How does a protein grip a surface that offers mostly small or oily side chains and little charge? That is the problem at our site on heat shock protein 15, where a loop runs into a short helix. Our binder is a nanobody.

Here is the target: MDEQRLDKWLWCTRFLKTRSLAHDTIKAGRVSVNGVTAKPAKTVSVGDEIVINQPPYQFIVQVLGIAAQRVSAPLARTLYAETAASLEARESLAETLRLGHSHEDRTAGKLSKRDRRAREAMKRDSWRESP

And here is the starting binder: QVQLVESGGRLVQTGGSLRLSCAASGDTFRIFSMGWFRQAPGKEREFVAAIRVIDGDTYYADSVAGRFTISRDNAKNTVALQMNSLKPEDTAIYYCAALGPLSSTDAREYWGQGTQVTVSS

In silico complex, binder last:
């Protein structure tokens, strides 16, 4: 298989929960392929770079494989590789959000537990997990 | 068609070690990844470990990280799961899984029949 529709690829790899949501996300301009904002009819191939904006986070991934159907989340992760730059940016943002929580008006004793829990949730890549 | 055959499951004591093996045969051209899942009675099947064939990159569930190691053996379509520091909660049927062959009409998950691992207290 040389090509696959971007909305199907996003659904098959479990970046988005439904094909309709994947289509709408692309239509909203939140997905780029090789530096160009994608249209819903766009196709992808192995080697393409895909940028997926799911605020507050952005994922930059290289396509490594294409599946004809939606697969389990762990095996879906083997079909792409997140770039080092993408991972660094997400980790930097997670730290910035932790510092923002620390500056909110709260009692000092509760701050560290809540901030720690929030950081741990963000580090588990919850944006890429399927339901 | 891809056929997966697991072996190596048995009874072991808590703290013990065990090595599982899985061999793939059939239409194994372009198997993209292989892995292990497990299912205890009355529970959902859960991910254990996976390895991507092209580069050997590995993935582990949090519950087994640091204790289990997935690797490819000398045979290209064979993977192993080395399980150390086993706990009773590791008791399950362990299933080998593969993603492939990768084609527009045929890419899918393949599953073995499972091998029983029992960890006694």
């Amino acid at each position: 298989m040389d090509e696959q529709r971007l909305d199907k690829w996003l659904w098959c790899t479990r970046f988005l929960k439904t094909r309709s949501l994947a289509h709408d996300t692309i239509k909203a301009g939140r997905v780029s392929v090789n530096g160009v904002t994608a249209k819903p009819a766009k196709t992808v191939s192995v080697g393409d770079e895909i940028v997926i904006n799911q605020p507050p986070y952005q994922f930059i991934v290289q396509v490594l494989g294409i599946a004809a159907q939606r697969v389990s989340a762990p095996l879906a992760r083997t079909l792409y590789a997140e770039t080092a730059a993408s991972l660094e940016a997400r980790e930097s943002l997670a730290e910035t959000l932790r510092l923002g929580h620390s500056h909110e008006d709260r009692t000092a004793g509760k701050l560290s537990k809540r901030d720690r829990r929030a950081r741990e949730a963000m580090k588990r890549d919850s944006w890429r997990e399927s339901p | 068609q891809v056929q997966l055959v697991e072996s190596g499951g048995r009874l072991v004591q808590t703290g013990g070690s065990l090595r599982l093996s899985c061999a793939a045969s059939g239409d194994t051209f372009r198997i993209f990844s292989m892995g292990w899942f497990r299912q205890a009675p009355g529970k959902e099947r859960e991910f254990v470990a996976a390895i991507r064939v092209i580069d050997g990159d590995t993935y582990y569930a949090d519950s087994v990280a640091g204790r289990f190691t997935i690797s490819r053996d000398n045979a290209k379509n064979t993977v192993a799961l080395q399980m150390n520091s086993l706990k009773p909660e590791d008791t399950a049927i362990y299933y080998c899984a593969a993603l492939g062959p990768l084609s527009s009409t045929d890419a899918r998950e393949y599953w073995g029949q499972g091998t029983q691992v029992t960890v006694s207290s």

Every structure and effect I describe comes from a computed model of the interface, and none is measured. Numbering is sequential along each chain, with no antibody scheme. Mutations are always in the binder, and each variant is compared with its parent, the best design so far.

## Variant 1: position 104

Ser104Arg is expected to reduce affinity. The serine, in CDR3, rests against target Met1, and with arginine the binder has no reliable placement. Crowding is one possible reason. We keep the starting design.

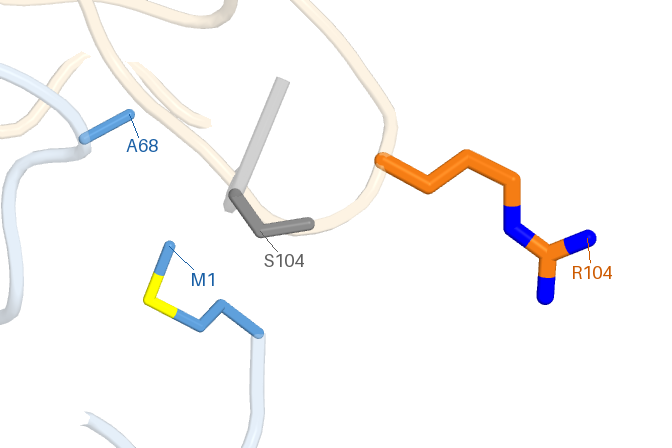
Ser104Arg overlaid on the parent's pose near target Met1 and Ala68, with the old side chain gray, the new one orange and target residues blue. In every panel, a dashed line is a polar contact in that particular model; the description keeps to bonds found in a majority of the models.

## Variant 2: position 104

Ser104Asp comes out behind in the prediction. Replacing the serine beside target Met1 again leaves the docking uncertain. Since both charges are disfavored, this parent may prefer something small and neutral here.

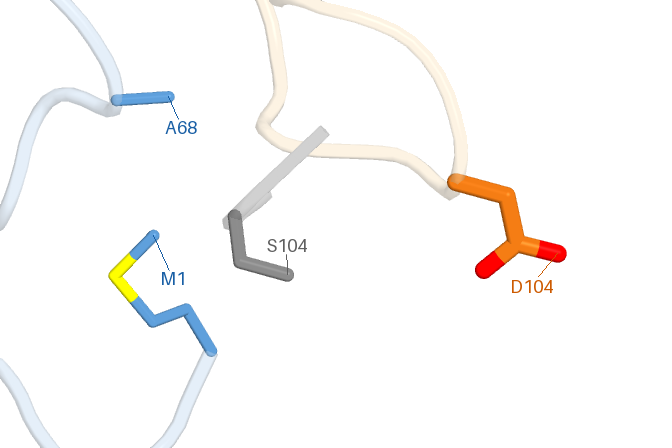
Ser104Asp overlaid on the parent's pose, with target Met1 and Ala68.

## Variant 3: positions 32 and 109

The calculation disfavors Phe32Leu + Glu109Asn. In the parent, Phe32 of CDR1 covers target Leu64, Gly65, Thr78 and Leu79, while Glu109 hydrogen-bonds to the side chain and backbone of target Ser72. The smaller replacements may fall short of those partners, but there is no dependable complex to inspect.

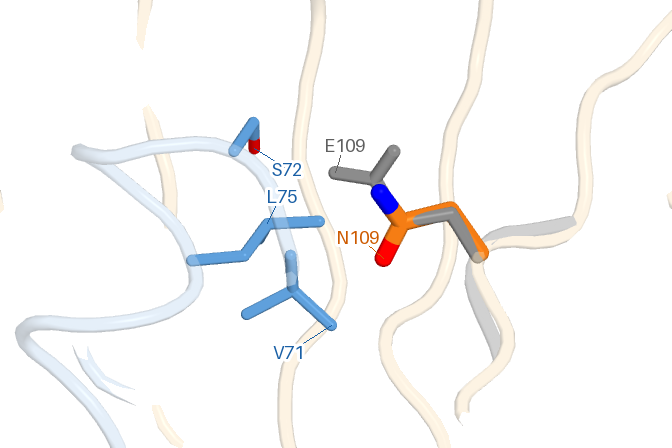
Glu109Asn overlaid on the parent's pose, with target Val71, Ser72 and Leu75.

## Variant 4: position 107

Ala107Leu is expected to enhance affinity. Alanine simply touches target Ala67. Leucine keeps that contact, and its backbone hydrogen-bonds to the backbones of target Ile66 and Ala68, while binder Asp106 also meets Ala68. The larger nonpolar side chain plausibly seats CDR3 so that the main chains can pair. This becomes the parent.

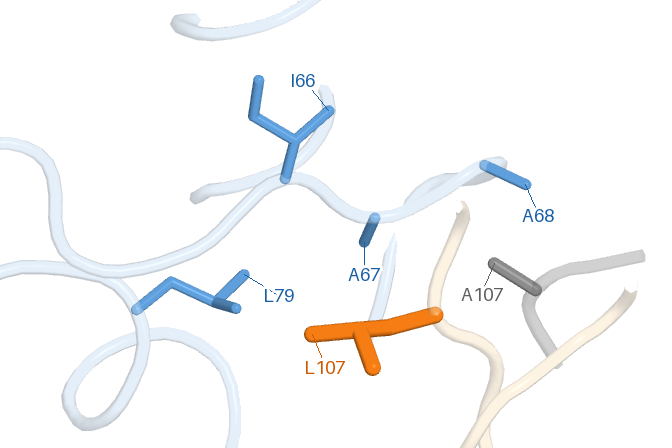
Ala107Leu with target Ile66, Ala67, Ala68 and Leu79.

## Variant 5: positions 35 and 106

Gly35Tyr + Asp106Gly is expected to be a much weaker binder. Gly35 has no steady target contact, whereas Asp106 touches target Ala68 and hydrogen-bonds to the backbone of target Met1. No convincing complex emerges. Tyrosine might crowd the nanobody, or glycine might loosen CDR3.

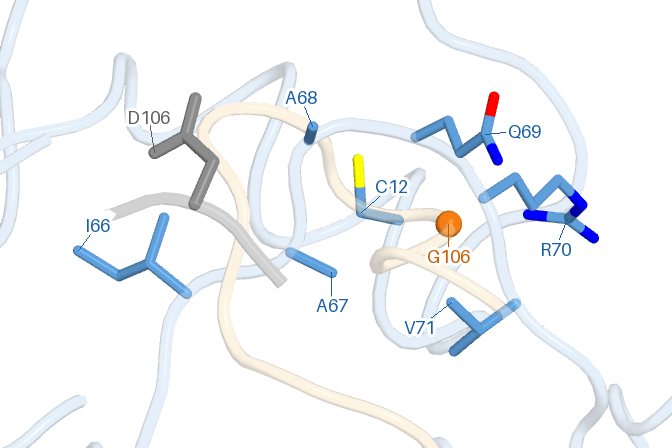
Asp106Gly overlaid on the parent's pose, with target Cys12 and Ile66 through Val71.

## Variant 6: positions 32 and 104

Phe32Leu + Ser104Arg comes out ahead in the prediction. Of the ring's former partners, leucine keeps only target Leu79, and position 104 has no steady contact before or after. Binder Ile54 gains target Leu64, while binder Tyr59 leaves target Thr78.

These contacts don't explain the gain. Both mutations appeared in disfavored variants before Leu107 was present, so context seems to matter. We carry both forward.

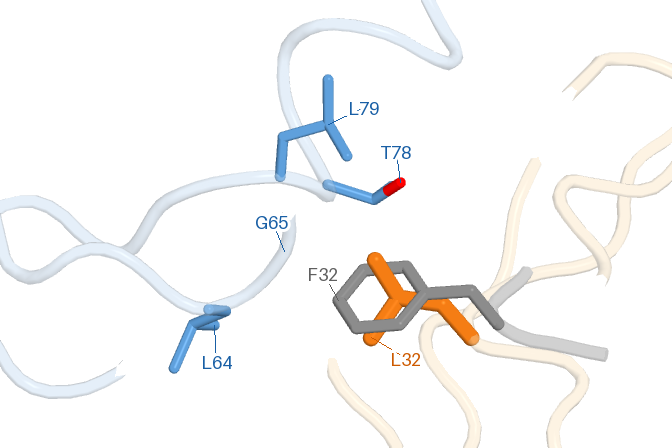
Phe32Leu with target Leu64, Gly65, Thr78 and Leu79.

## Variant 7: positions 59, 99 and 109

Tyr59Leu + Leu99Asp + Glu109Gly is strongly disfavored by the calculation. In the parent, Tyr59 touches target Trp127, Leu99 nestles among target Val71, Leu75 and Leu79, and Glu109 hydrogen-bonds to target Ser72. The variant cannot be placed reliably. Putting a charge in an oily patch and deleting a hydrogen-bonding side chain could both be costly.

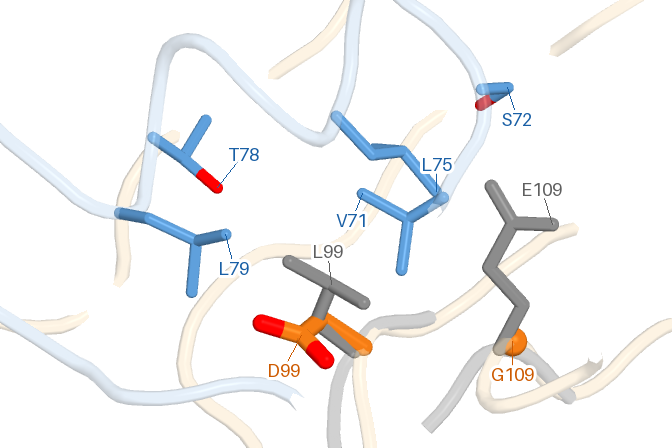
Leu99Asp + Glu109Gly overlaid on the parent's pose, with target Val71, Ser72, Leu75 and Leu79.

## Variant 8: positions 32 and 57

Leu32Phe + Asp57Lys leaves predicted affinity about unchanged. Phenylalanine recovers its broad footprint. In CDR2, where Asp57 had no steady partner, lysine forms a salt bridge with target Glu129. Binder Arg52 and Thr58 gain hydrogen bonds to target Thr78 and Ser130, respectively, while binder Ile54 loses target Leu64. Added contacts need not improve a prediction, and the parent stays.

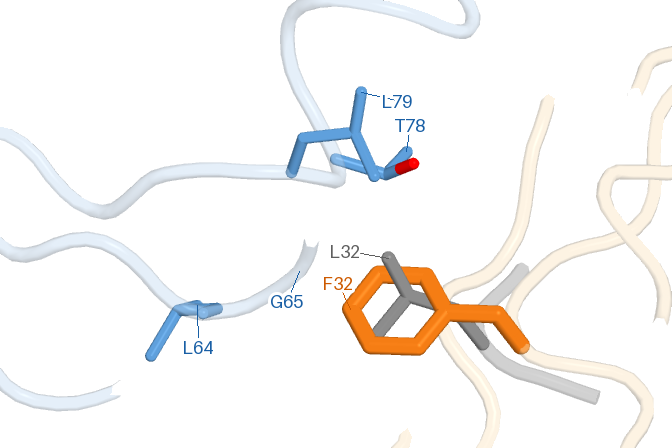
Leu32Phe with target Leu64, Gly65, Thr78 and Leu79.

## Variant 9: position 107

Leu107Phe is expected to reduce affinity sharply. Leucine lies against target Ile66 and pairs its backbone with target Ile66 and Ala68. With phenylalanine, the binding mode is unresolved. I infer that a rigid ring fits poorly where the backbones approach so closely.

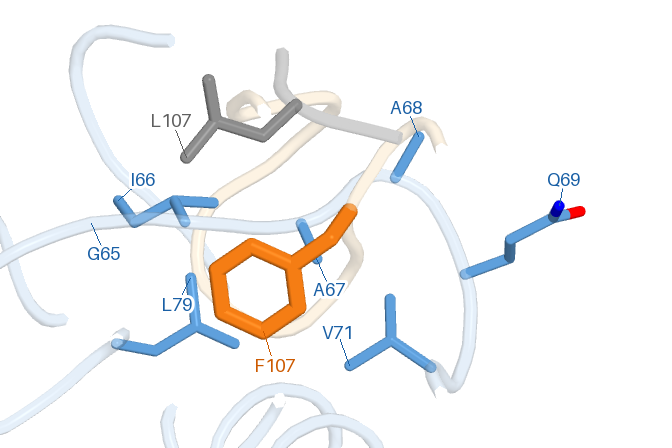
Leu107Phe overlaid on the parent's pose, with target Gly65 through Gln69, Val71 and Leu79.

## Variant 10: positions 54 and 107

Ile54Val + Leu107Ile falls far behind in the prediction. The shorter valine only grazes target Leu64. Ile107 still touches target Ile66 but loses the backbone hydrogen bonds, and binder Leu32 and Tyr59 let go of target Leu79 and Trp127. Isoleucine branches next to the backbone and may disturb the pairing, though neither mutation is tested alone.

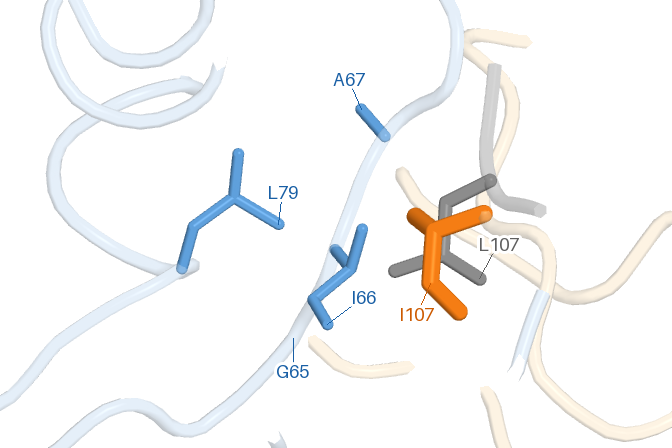
Leu107Ile with target Gly65, Ile66, Ala67 and Leu79.

## Variant 11: positions 99 and 107

With Leu99Ile + Leu107Tyr, we expect a much weaker binder. The parent's leucines engage the target's patch around Leu75 and its loop at Ile66, and the variant has no trustworthy placement. Tyrosine may repeat the trouble with a ring at 107, so we learn little about Ile99.

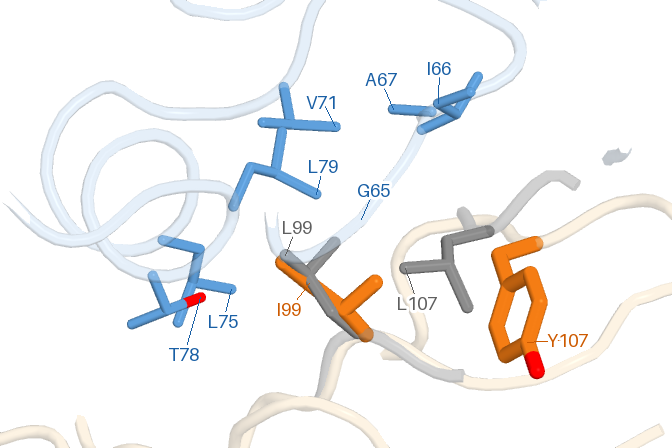
Leu99Ile + Leu107Tyr overlaid on the parent's pose, with target Ile66, Val71, Leu75 and Leu79.

## Variant 12: positions 52 and 98

The calculation strongly disfavors Arg52Gly + Ala98Tyr. Arg52 lies along target Leu64 and Thr78 and hydrogen-bonds to the backbone of target Tyr80, while Ala98 just brushes target Leu75. Docking becomes uncertain, perhaps because glycine cannot replace arginine's reach, or because tyrosine lacks room.

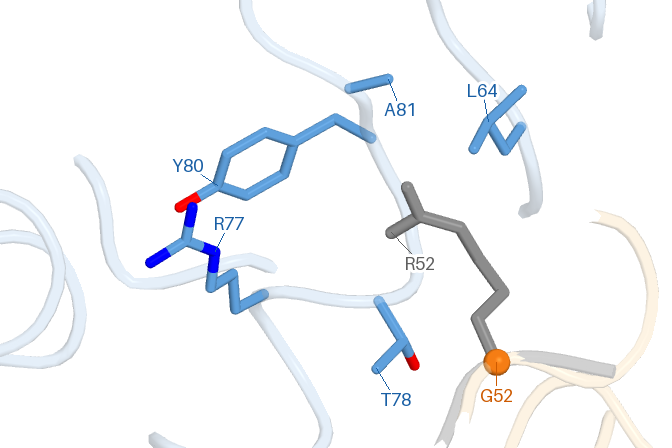
Arg52Gly overlaid on the parent's pose, with target Leu64, Thr78 and Tyr80.

## Variant 13: positions 32 and 101

Leu32Phe + Pro101Gly is expected to enhance affinity greatly. Phe32 again spreads from target Leu79 across Leu64, Gly65 and Thr78, while neither residue at 101 has a steady contact. The binder shifts: its Arg104 and Asp106 pair with the backbone of target Ile66, and Arg104 reaches target Val46. Binder Phe37, Tyr59 and Asp106 give up contacts with target Leu75, Trp127 and Ala68, respectively.

Restoring Phe32 brought no net gain in variant 8, so removing proline may help by letting CDR3 settle differently, although that mutation is not isolated. This is our new parent.

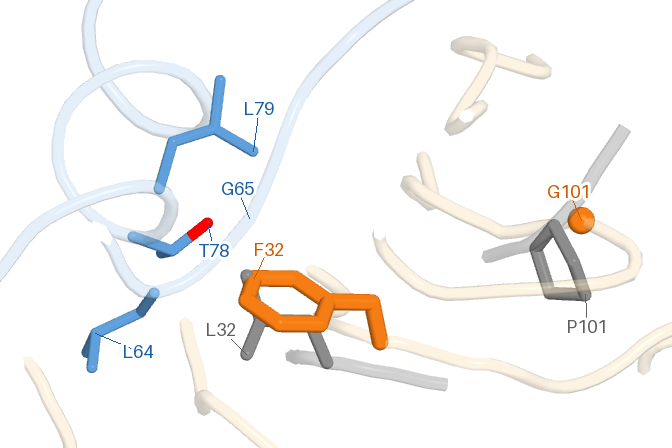
Leu32Phe + Pro101Gly with target Leu64, Gly65, Thr78 and Leu79.

## Variant 14: positions 52, 99 and 106

Arg52Lys + Leu99Phe + Asp106Ile comes out far behind in the prediction. In the parent, Arg52 hydrogen-bonds to the backbone of target Thr78, Leu99 covers the oily patch, and Asp106 pairs with target Ile66. No clear binding mode remains. Lysine keeps the charge without arginine's hydrogen-bonding geometry, but any of these mutations could be responsible.

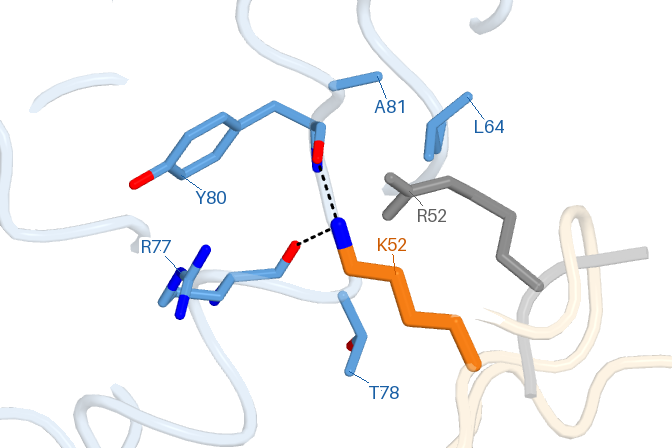
Arg52Lys with target Leu64, Thr78 and Tyr80.

## Variant 15: positions 33, 52 and 107

We expect Ser33Thr + Arg52Lys + Leu107Asn to reduce affinity greatly. Ser33 and Arg52 both hydrogen-bond to target Thr78, and Leu107 lies against target Gly65 and Ile66. The variant's complex is too uncertain to read. Asparagine may be too polar for leucine's place, or the bonding around Thr78 may suffer.

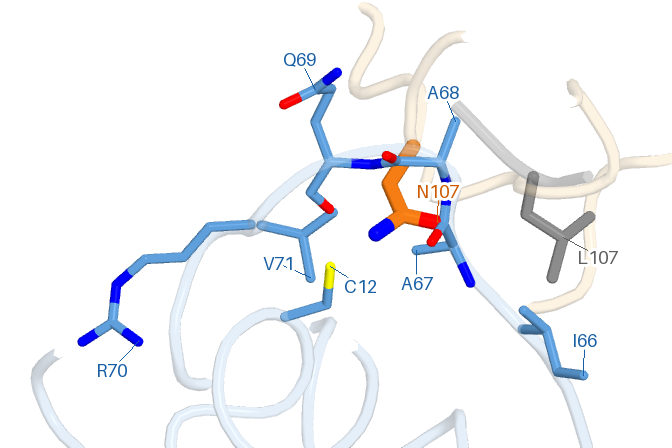
Leu107Asn overlaid on the parent's pose, with target Cys12 and Ile66 through Val71.

## Variant 16: positions 59, 98 and 100

Tyr59Asn + Ala98Gly + Gly100Leu is favored by the calculation. Position 59 trades target Arg77 for Trp127, position 98 still only skims target Leu75, and position 100 remains without a steady partner. Binder Thr105 now hydrogen-bonds to the backbone of target Met1 and touches target Ile66, whose pairing with binder Asp106 is lost. Binder Leu107 adds target Ala67. The benefit may come indirectly through CDR3, and all three mutations go forward.

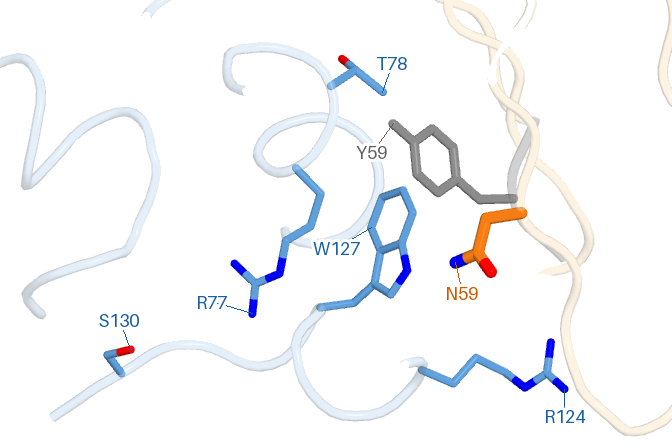
Tyr59Asn with target Arg77, Thr78, Arg124, Trp127 and Ser130.

## Variant 17: positions 32 and 59

Phe32Thr + Asn59Tyr is expected to be a far weaker binder. Threonine hardly reaches target Thr78 and loses the ring's other contacts, while tyrosine returns from target Trp127 to Arg77. Binder Arg52 loses its hydrogen bond to Thr78, and binder Arg108 leaves target Ala68. Earlier parents tolerate Tyr59, so the small polar residue at 32 is the likelier cause.

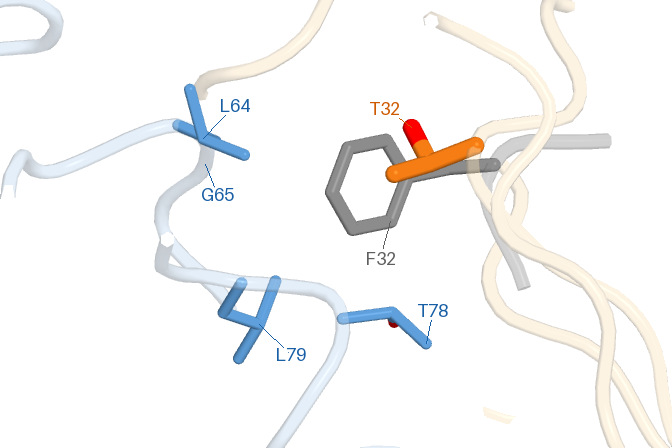
Phe32Thr with target Leu64, Gly65, Thr78 and Leu79.

## What this target wants

The best design is variant 16, which comes out far ahead of the start in the prediction. It carries Tyr59Asn + Ala98Gly + Gly100Leu + Pro101Gly + Ser104Arg + Ala107Leu.

Its sequence is: QVQLVESGGRLVQTGGSLRLSCAASGDTFRIFSMGWFRQAPGKEREFVAAIRVIDGDTNYADSVAGRFTISRDNAKNTVALQMNSLKPEDTAIYYCAGLLGLSRTDLREYWGQGTQVTVSS

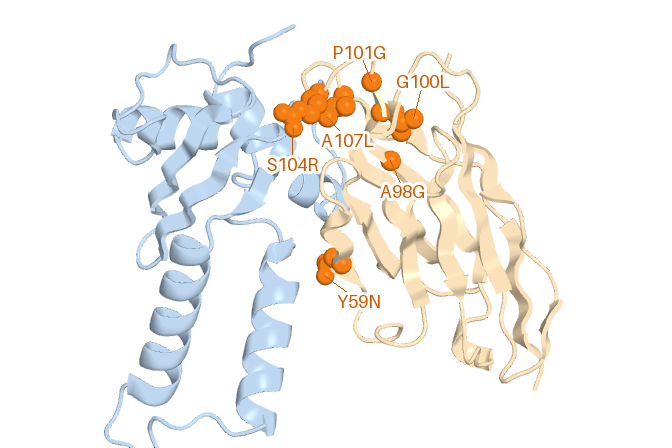
The final complex, with the target pale blue, the binder pale orange and side chains that differ from the start as orange spheres.

The predictions favor a CDR3 whose backbone pairs with target Ile66 and Ala68. Leucine at binder position 107 has the clearest support, and Arg104 joins the pairing in the designs with Gly101.

They also favor nonpolar cover for the target's helix and its neighbors: Leu99 against target Val71, Leu75 and Leu79, and a large hydrophobic residue at 32, where phenylalanine covers most and leucine is tolerated. Framework Phe37 and Phe47 rest on target Pro74, though neither is varied.

Around that core, the favored designs keep Ser33 and Arg52 hydrogen-bonded to target Thr78, and Glu109 to target Ser72. The evidence for these, as for Leu99, comes only from combined mutations.

Finally, the predictions argue against an aromatic ring at 107 and, less directly, against isoleucine or asparagine there, a charge at 99, a small polar residue at 32, and shorter side chains at 52 or 109.